Biochemist: The target is 6,7-dimethyl-8-ribityllumazine synthase from Actinomycetes.

Its sequence: MSGAGAPDLSVDASGLRVAVLAGSWHKEIMSSLIKGAHETVMASGADHTLFRVAGAFELPLAAQAALTPASEGGGGFDAVVCLGVIIRGGTPHFDYVCNAVTDGLTRVQLDTGRPVGFGILTTDTEQQALDRSGRPGAPESKGKEAAEAALQLAVTARRIRTEGPTMRLVPGVSA

The starting minibinder: MSDAERRFDQFSRFALQEARHVFRMDVLKLMAEKGAGGVTLEDIRKALEDGLEQFLDLAESFIALTR

Here is the predicted structure of the unmutated complex.
Amino acid sequence: MSGAGAPDLSVDASGLRVAVLAGSWHKEIMSSLIKGAHETVMASGADHTLFRVAGAFELPLAAQAALTPASEGGGGFDAVVCLGVIIRGGTPHFDYVCNAVTDGLTRVQLDTGRPVGFGILTTDTEQQALDRSGRPGAPESKGKEAAEAALQLAVTARRIRTEGPTMRLVPGVSA
Amino acid sequence: MSDAERRFDQFSRFALQEARHVFRMDVLKLMAEKGAGGVTLEDIRKALEDGLEQFLDLAESFIALTR
């Protein structure tokens, strides 16, 4: 008897608290990103909360606020999914904004030790962003992908910290 | 609180917050265009319809997961 299909096992994130952090530019695209992230987090069993910011540049600080432990005055969320849309066009600052957001979110993830789902569309055209938004007919959903990555990393990182042995060359320090 | 009740509360809070955001942005745009005193009840009704559409769009996912 075949158990043949590798099932597409959803991540079980029951008990985790996830913040979905969304910019406000490009309303239709953003709504599609939010739907994809919401659907994914809900299917995982995680608790989820939506927060809005003005734009993608605000996402690093919002993520830091969400992931900072409650004992330190932060939101105490286990993971965030950051959603933004940055389309190259009439602004000379496209590359600088994209780099600032990426570098900032990378720093937040490493400083807090908690996952940041990178759902930021950085495209040359609006059509490229629509195609990656998860809207009906789109071949990709960056909102879904970012949420999946954040949830999978949250589970994996927890397992690394709790299941792996810690070996050290200096006696007296162990997990 | 039951697990079903908790899941509904989380869905509805999320979806209502998104719907409120859409509604608010629509109204604030009209206030900028017409002045606050120029916003009519029909304007409010149309903005609520936009928010409702967002709520229902998110609700499709919730309903699908409970089947």

Structural biologist: Every structure and binding outcome here comes from prediction rather than measurement.

Biochemist: How does F to Y at position 62 of the binder affect recognition of the target?

Structural biologist: Predicted recognition improves, making this the running best. Either ring, on helix 2, rests against the target's M42, so the contacts don't explain the benefit of the added hydroxyl.

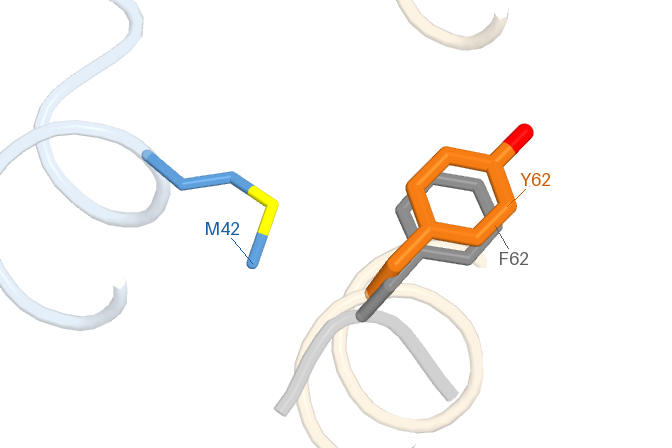
F to Y at position 62 beside target M42, with the old side chain gray, the new one orange and target residues blue. Each close-up shows one of several predicted models, with close polar atoms joined by dashes; the description keeps to bonds found in a majority of the models.

Biochemist: Explain what Q to S at position 10 does to binding.

Structural biologist: It enhances predicted binding and is kept. On helix 1, glutamine hydrogen-bonds to the target's D47. Serine still touches D47 but bonds to the backbone and side chain of target H48. Its shorter reach may let the helix sit more snugly against that strand.

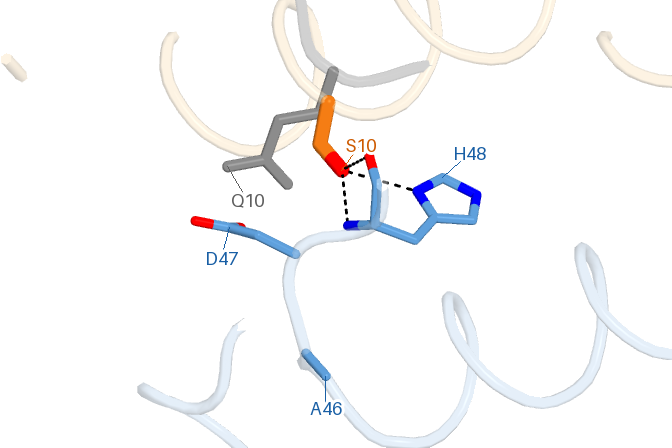
Q to S at position 10, with target A46, D47 and H48.

Biochemist: Does the mutant with H to Q at position 21 bind more tightly or more loosely than the running best?

Structural biologist: Far more loosely, in the prediction. Glutamine on helix 1 still lies against the target's R52 but loses histidine's hydrogen bond to it, suggesting that polarity needs the appropriate geometry here.

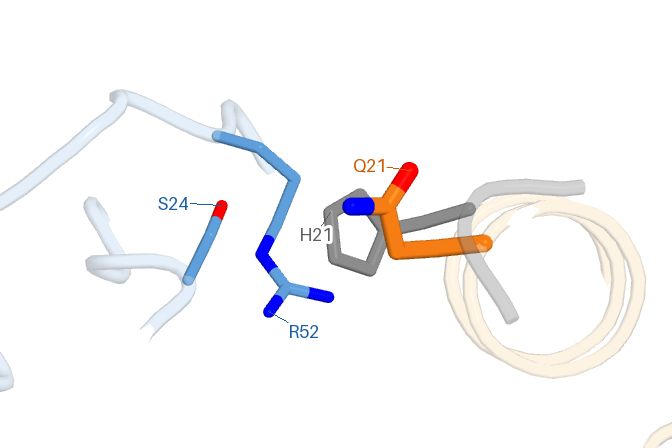
H to Q at position 21, with target S24 and R52.

Biochemist: What happens to recognition with S to L at position 10, H to Q at position 21 and Y to V at position 62?

Structural biologist: Predicted recognition suffers greatly. No reliable bound arrangement emerges, so I can't describe new contacts. The mutation at 21 is damaging alone, and the share of the others is unknown.

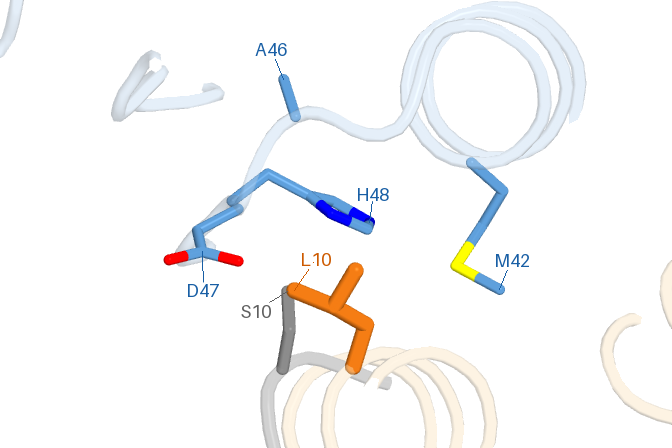
S to L at position 10, with target M42, A46, D47 and H48.

Biochemist: What does H to W at position 21 do to binding?

Structural biologist: It impairs modelled binding. Tryptophan spreads across the target's S24, K27 and R52 and hydrogen-bonds to S24, but it too loses the bond to R52. The extra surface apparently doesn't compensate.

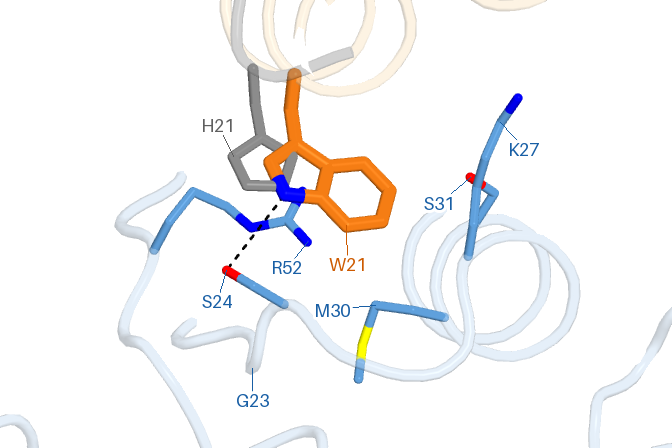
H to W at position 21, with target residues including S24, K27 and R52.

Biochemist: Is binding tighter or looser with F to N at position 14?

Structural biologist: Much looser, as computed. From helix 1, phenylalanine fills a patch formed by the target's V20, I34, H38, H48, T49 and L50. Asparagine hydrogen-bonds to the strand's backbone but no longer reaches V20, I34 or H38. Those bonds probably can't replace the burial of a large hydrophobic ring.

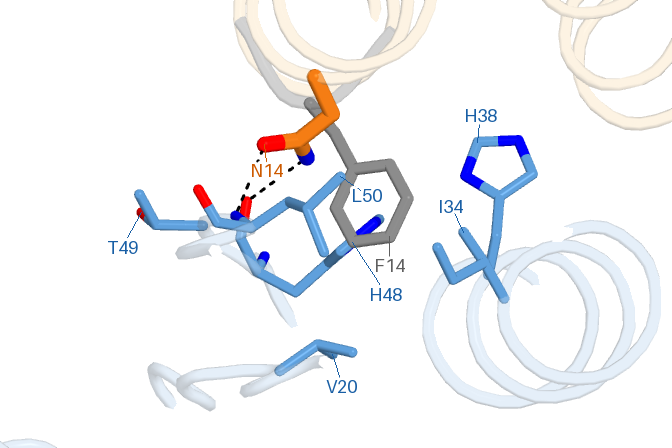
F to N at position 14, with target V20, I34, H38, H48, T49 and L50.

Biochemist: How does recognition respond to Q to E at position 17 together with E to N at position 18?

Structural biologist: It improves in the prediction, and both mutations carry forward. These helix 1 positions stay against the target's L50, while 18 trades a salt bridge with target R52 for a hydrogen bond. Elsewhere, binder H21, D50 and Q54 gain polar contacts with target S24, K27 and S31, respectively. Neither mutation can be credited alone.

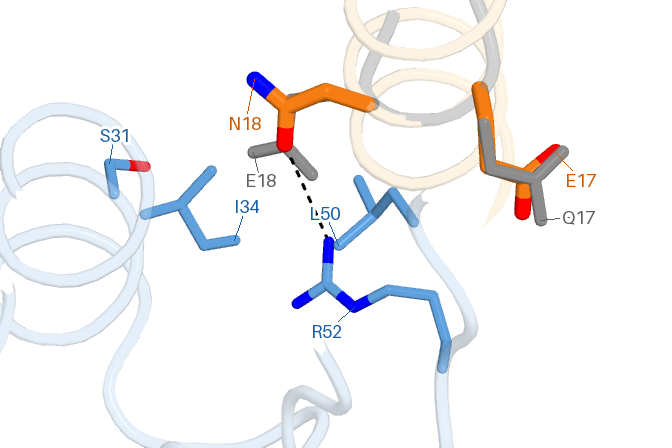
Q to E at position 17 and E to N at position 18, with target S31, I34, L50 and R52.

Biochemist: Explain the effect of L to A at position 30.

Structural biologist: It leaves predicted binding essentially unchanged. Neither side chain at this helix 1 position makes lasting contact with the target, and the running best keeps leucine.

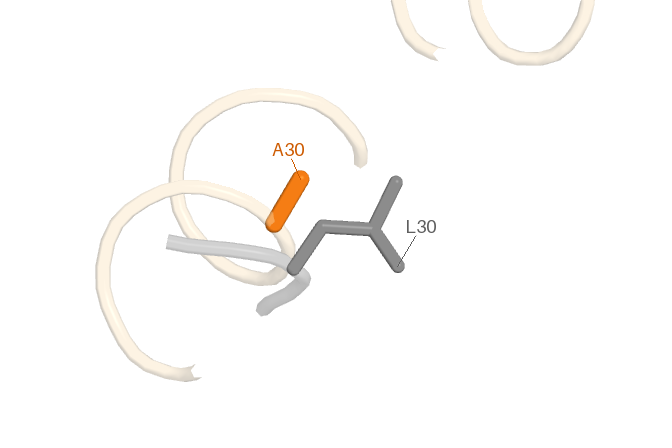
L to A at position 30, with no target residue near enough to draw.

Biochemist: Do F to M at position 14, N to L at position 18 and D to N at position 26 tighten or loosen binding?

Structural biologist: They are predicted to loosen it greatly, and the binder can't be placed with confidence. The mutant removes the ring at 14, a hydrogen-bond partner for target R52 and a charge that pairs with target K27. Any of these could contribute.

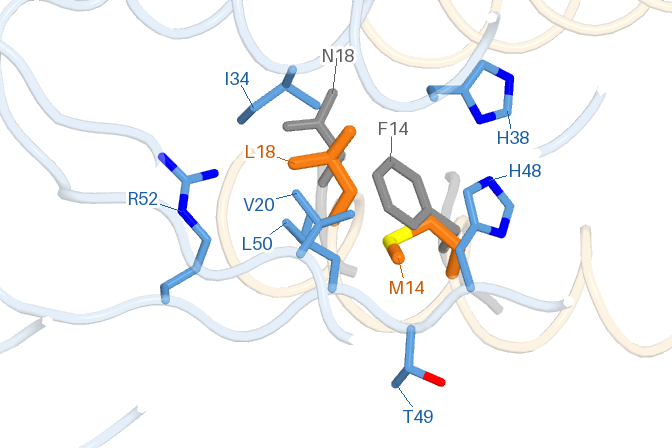
F to M at position 14 and N to L at position 18, overlaid on the earlier design's pose, with target residues including I34, L50 and R52.

Biochemist: How is recognition affected by H to F at position 21, K to E at position 46 and Q to I at position 54?

Structural biologist: Modelled recognition suffers. Phenylalanine touches the target's S24 and R52 but can't reproduce histidine's hydrogen bonds to them. On helix 2, isoleucine only grazes target S31, where glutamine makes a hydrogen bond, and position 46 has no stable contact either way. The lost bonds are plausible causes, though their effects aren't separated.

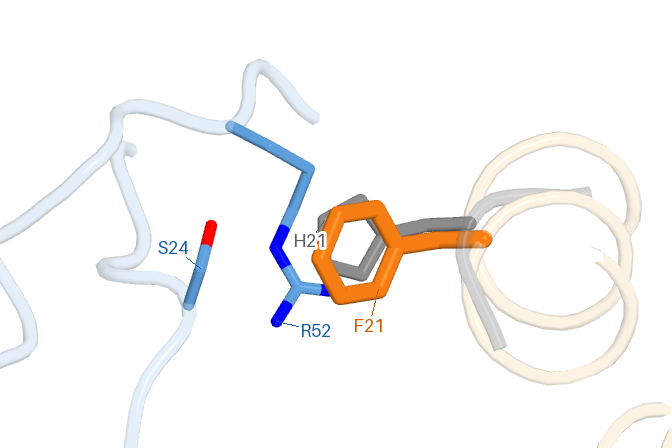
H to F at position 21, with target S24 and R52.

Biochemist: What does S to T at position 2 do to binding?

Structural biologist: It leaves computed binding about the same and isn't kept. This loop position doesn't engage the target consistently with either residue.

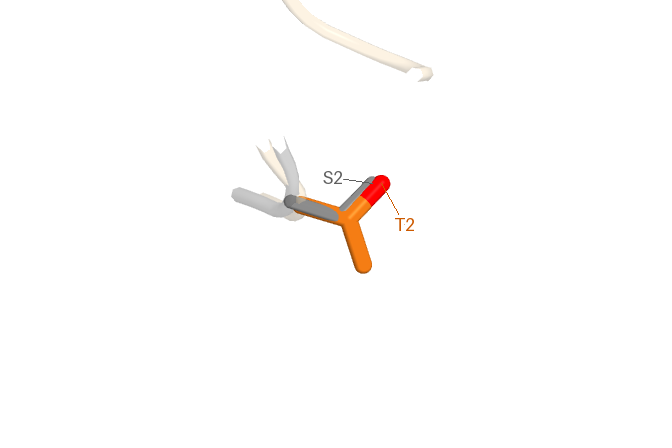
S to T at position 2, with no target residue near enough to draw.

Biochemist: Is the mutant with R to H at position 6, F to Q at position 14 and D to Y at position 50 tighter or looser?

Structural biologist: Far looser, by prediction. On helix 1, position 6 loses its salt bridge to target D47, glutamine at 14 swaps most of the ring's packing for backbone hydrogen bonds, and S10 loses its hold. On helix 2, tyrosine touches target K27 and bonds to target S31 but gives up the salt bridge to K27. Position 14 is a suspect, given the asparagine mutant, but isn't isolated here.

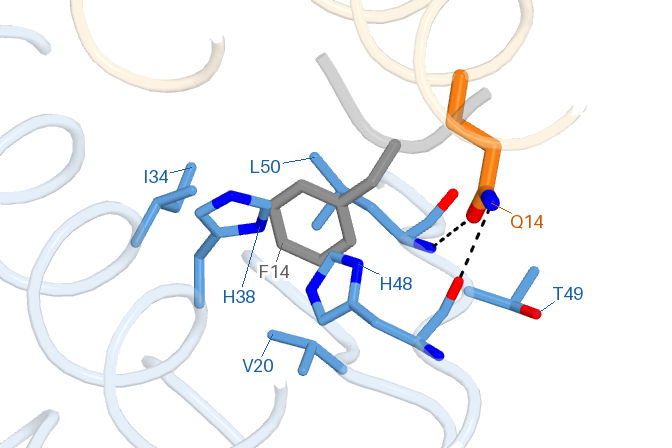
F to Q at position 14, with target V20, I34, H38, H48, T49 and L50.

Biochemist: How does Y to L at position 62 affect recognition?

Structural biologist: Predicted recognition suffers. Leucine still meets the target's M42, while binder S61 shifts its hydrogen bond from target E39 to H38. Tyrosine may suit methionine better, though aromaticity alone can't explain its advantage over phenylalanine.

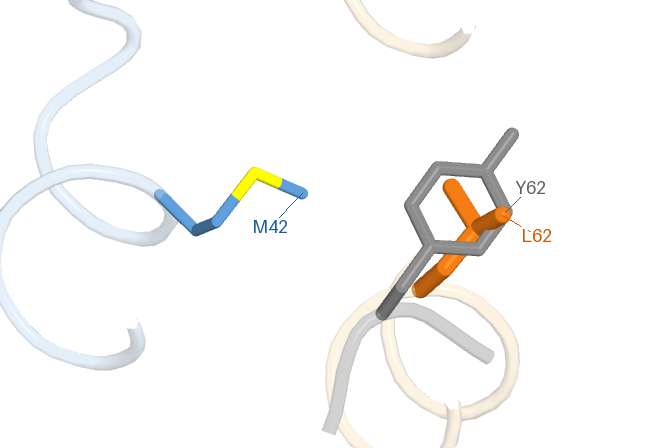
Y to L at position 62, with target M42.

Biochemist: Explain what R to K at position 7 does.

Structural biologist: It leaves expected binding about where it is, and arginine stays. Lysine on helix 1 loses the hydrogen bond to the backbone of target M42, so that bond seems to contribute little.

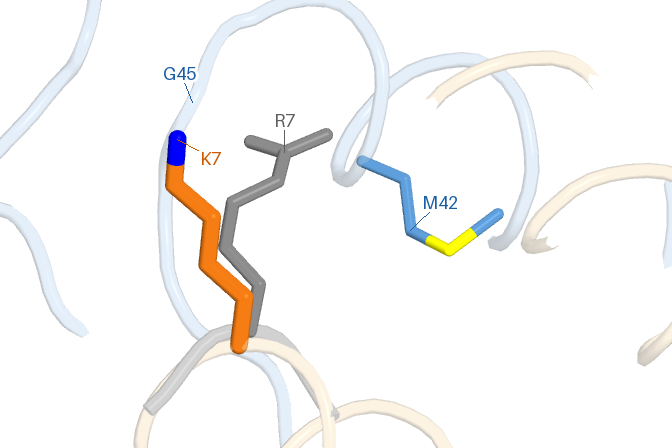
R to K at position 7, with target M42 and G45.

Biochemist: With L to A at position 30, G to A at position 51 and A to R at position 64, is binding tighter or looser?

Structural biologist: Tighter, as modelled, and all three join the running best. Arginine on helix 2 forms a salt bridge with target E39, where alanine has no lasting contact, and binder R13 gains hydrogen bonds to target H48 and T49. Positions 30 and 51 remain without stable contacts, though replacing glycine could steady helix 2. The salt bridge is a plausible cause, but no mutant isolates it.

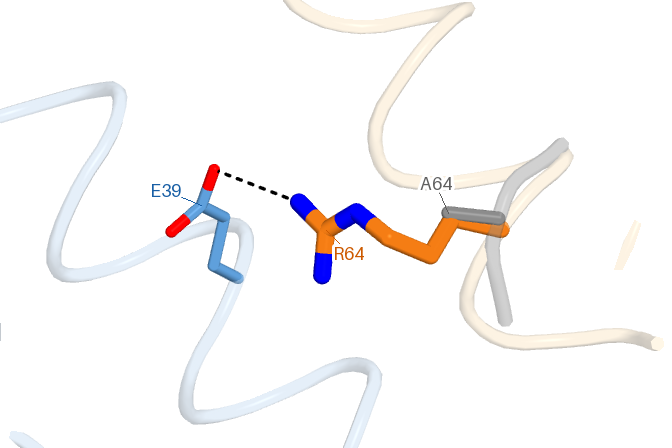
A to R at position 64, with target E39.

Biochemist: What is the effect of N to L at position 18 on recognition?

Structural biologist: It suffers in the prediction, so asparagine stays. Leucine keeps touching the target's I34 but loses contact with L50 and the hydrogen bond to R52, and binder R13 loses its bonds too. Glutamate and asparagine both engage R52, which suggests a preference for a polar partner.

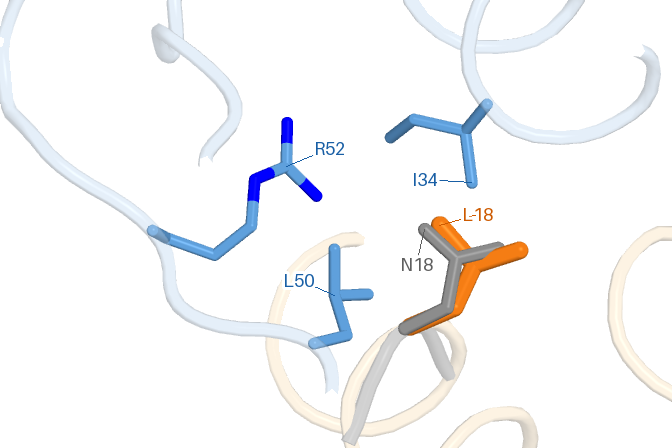
N to L at position 18, with target I34, L50 and R52.

Biochemist: Which design is best overall?

Structural biologist: It carries S10, E17, N18, A30, A51, Y62 and R64, and is predicted to bind far better than the start.

Its sequence: MSDAERRFDSFSRFALENARHVFRMDVLKAMAEKGAGGVTLEDIRKALEDALEQFLDLAESYIRLTR

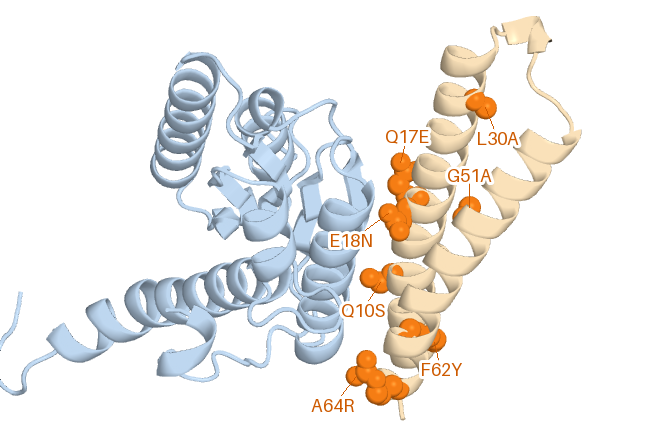
The whole final complex, with the target pale blue, the binder pale orange and side chains that differ from the start as orange spheres.

Biochemist: What does this target want from a binder?

Structural biologist: On helix 1, the predictions favor a large hydrophobic ring at 14, covering the patch around target V20, I34 and L50, and histidine at 21, hydrogen-bonded to target R52. They also favor a small serine at 10 beside target H48 and a polar partner for R52 at 18.

On helix 2, they favor tyrosine at 62 against target M42, and possibly arginine at 64 opposite target E39. The best model also pairs binder R6 with target D47, binder D26 and D50 with target K27, and binder D57 with target K35, though none of these pairs is tested alone.

They argue against a polar amide at 14, leucine at 18 or 62, and replacements at 21 that give up the bond to R52, even when these add contacts elsewhere.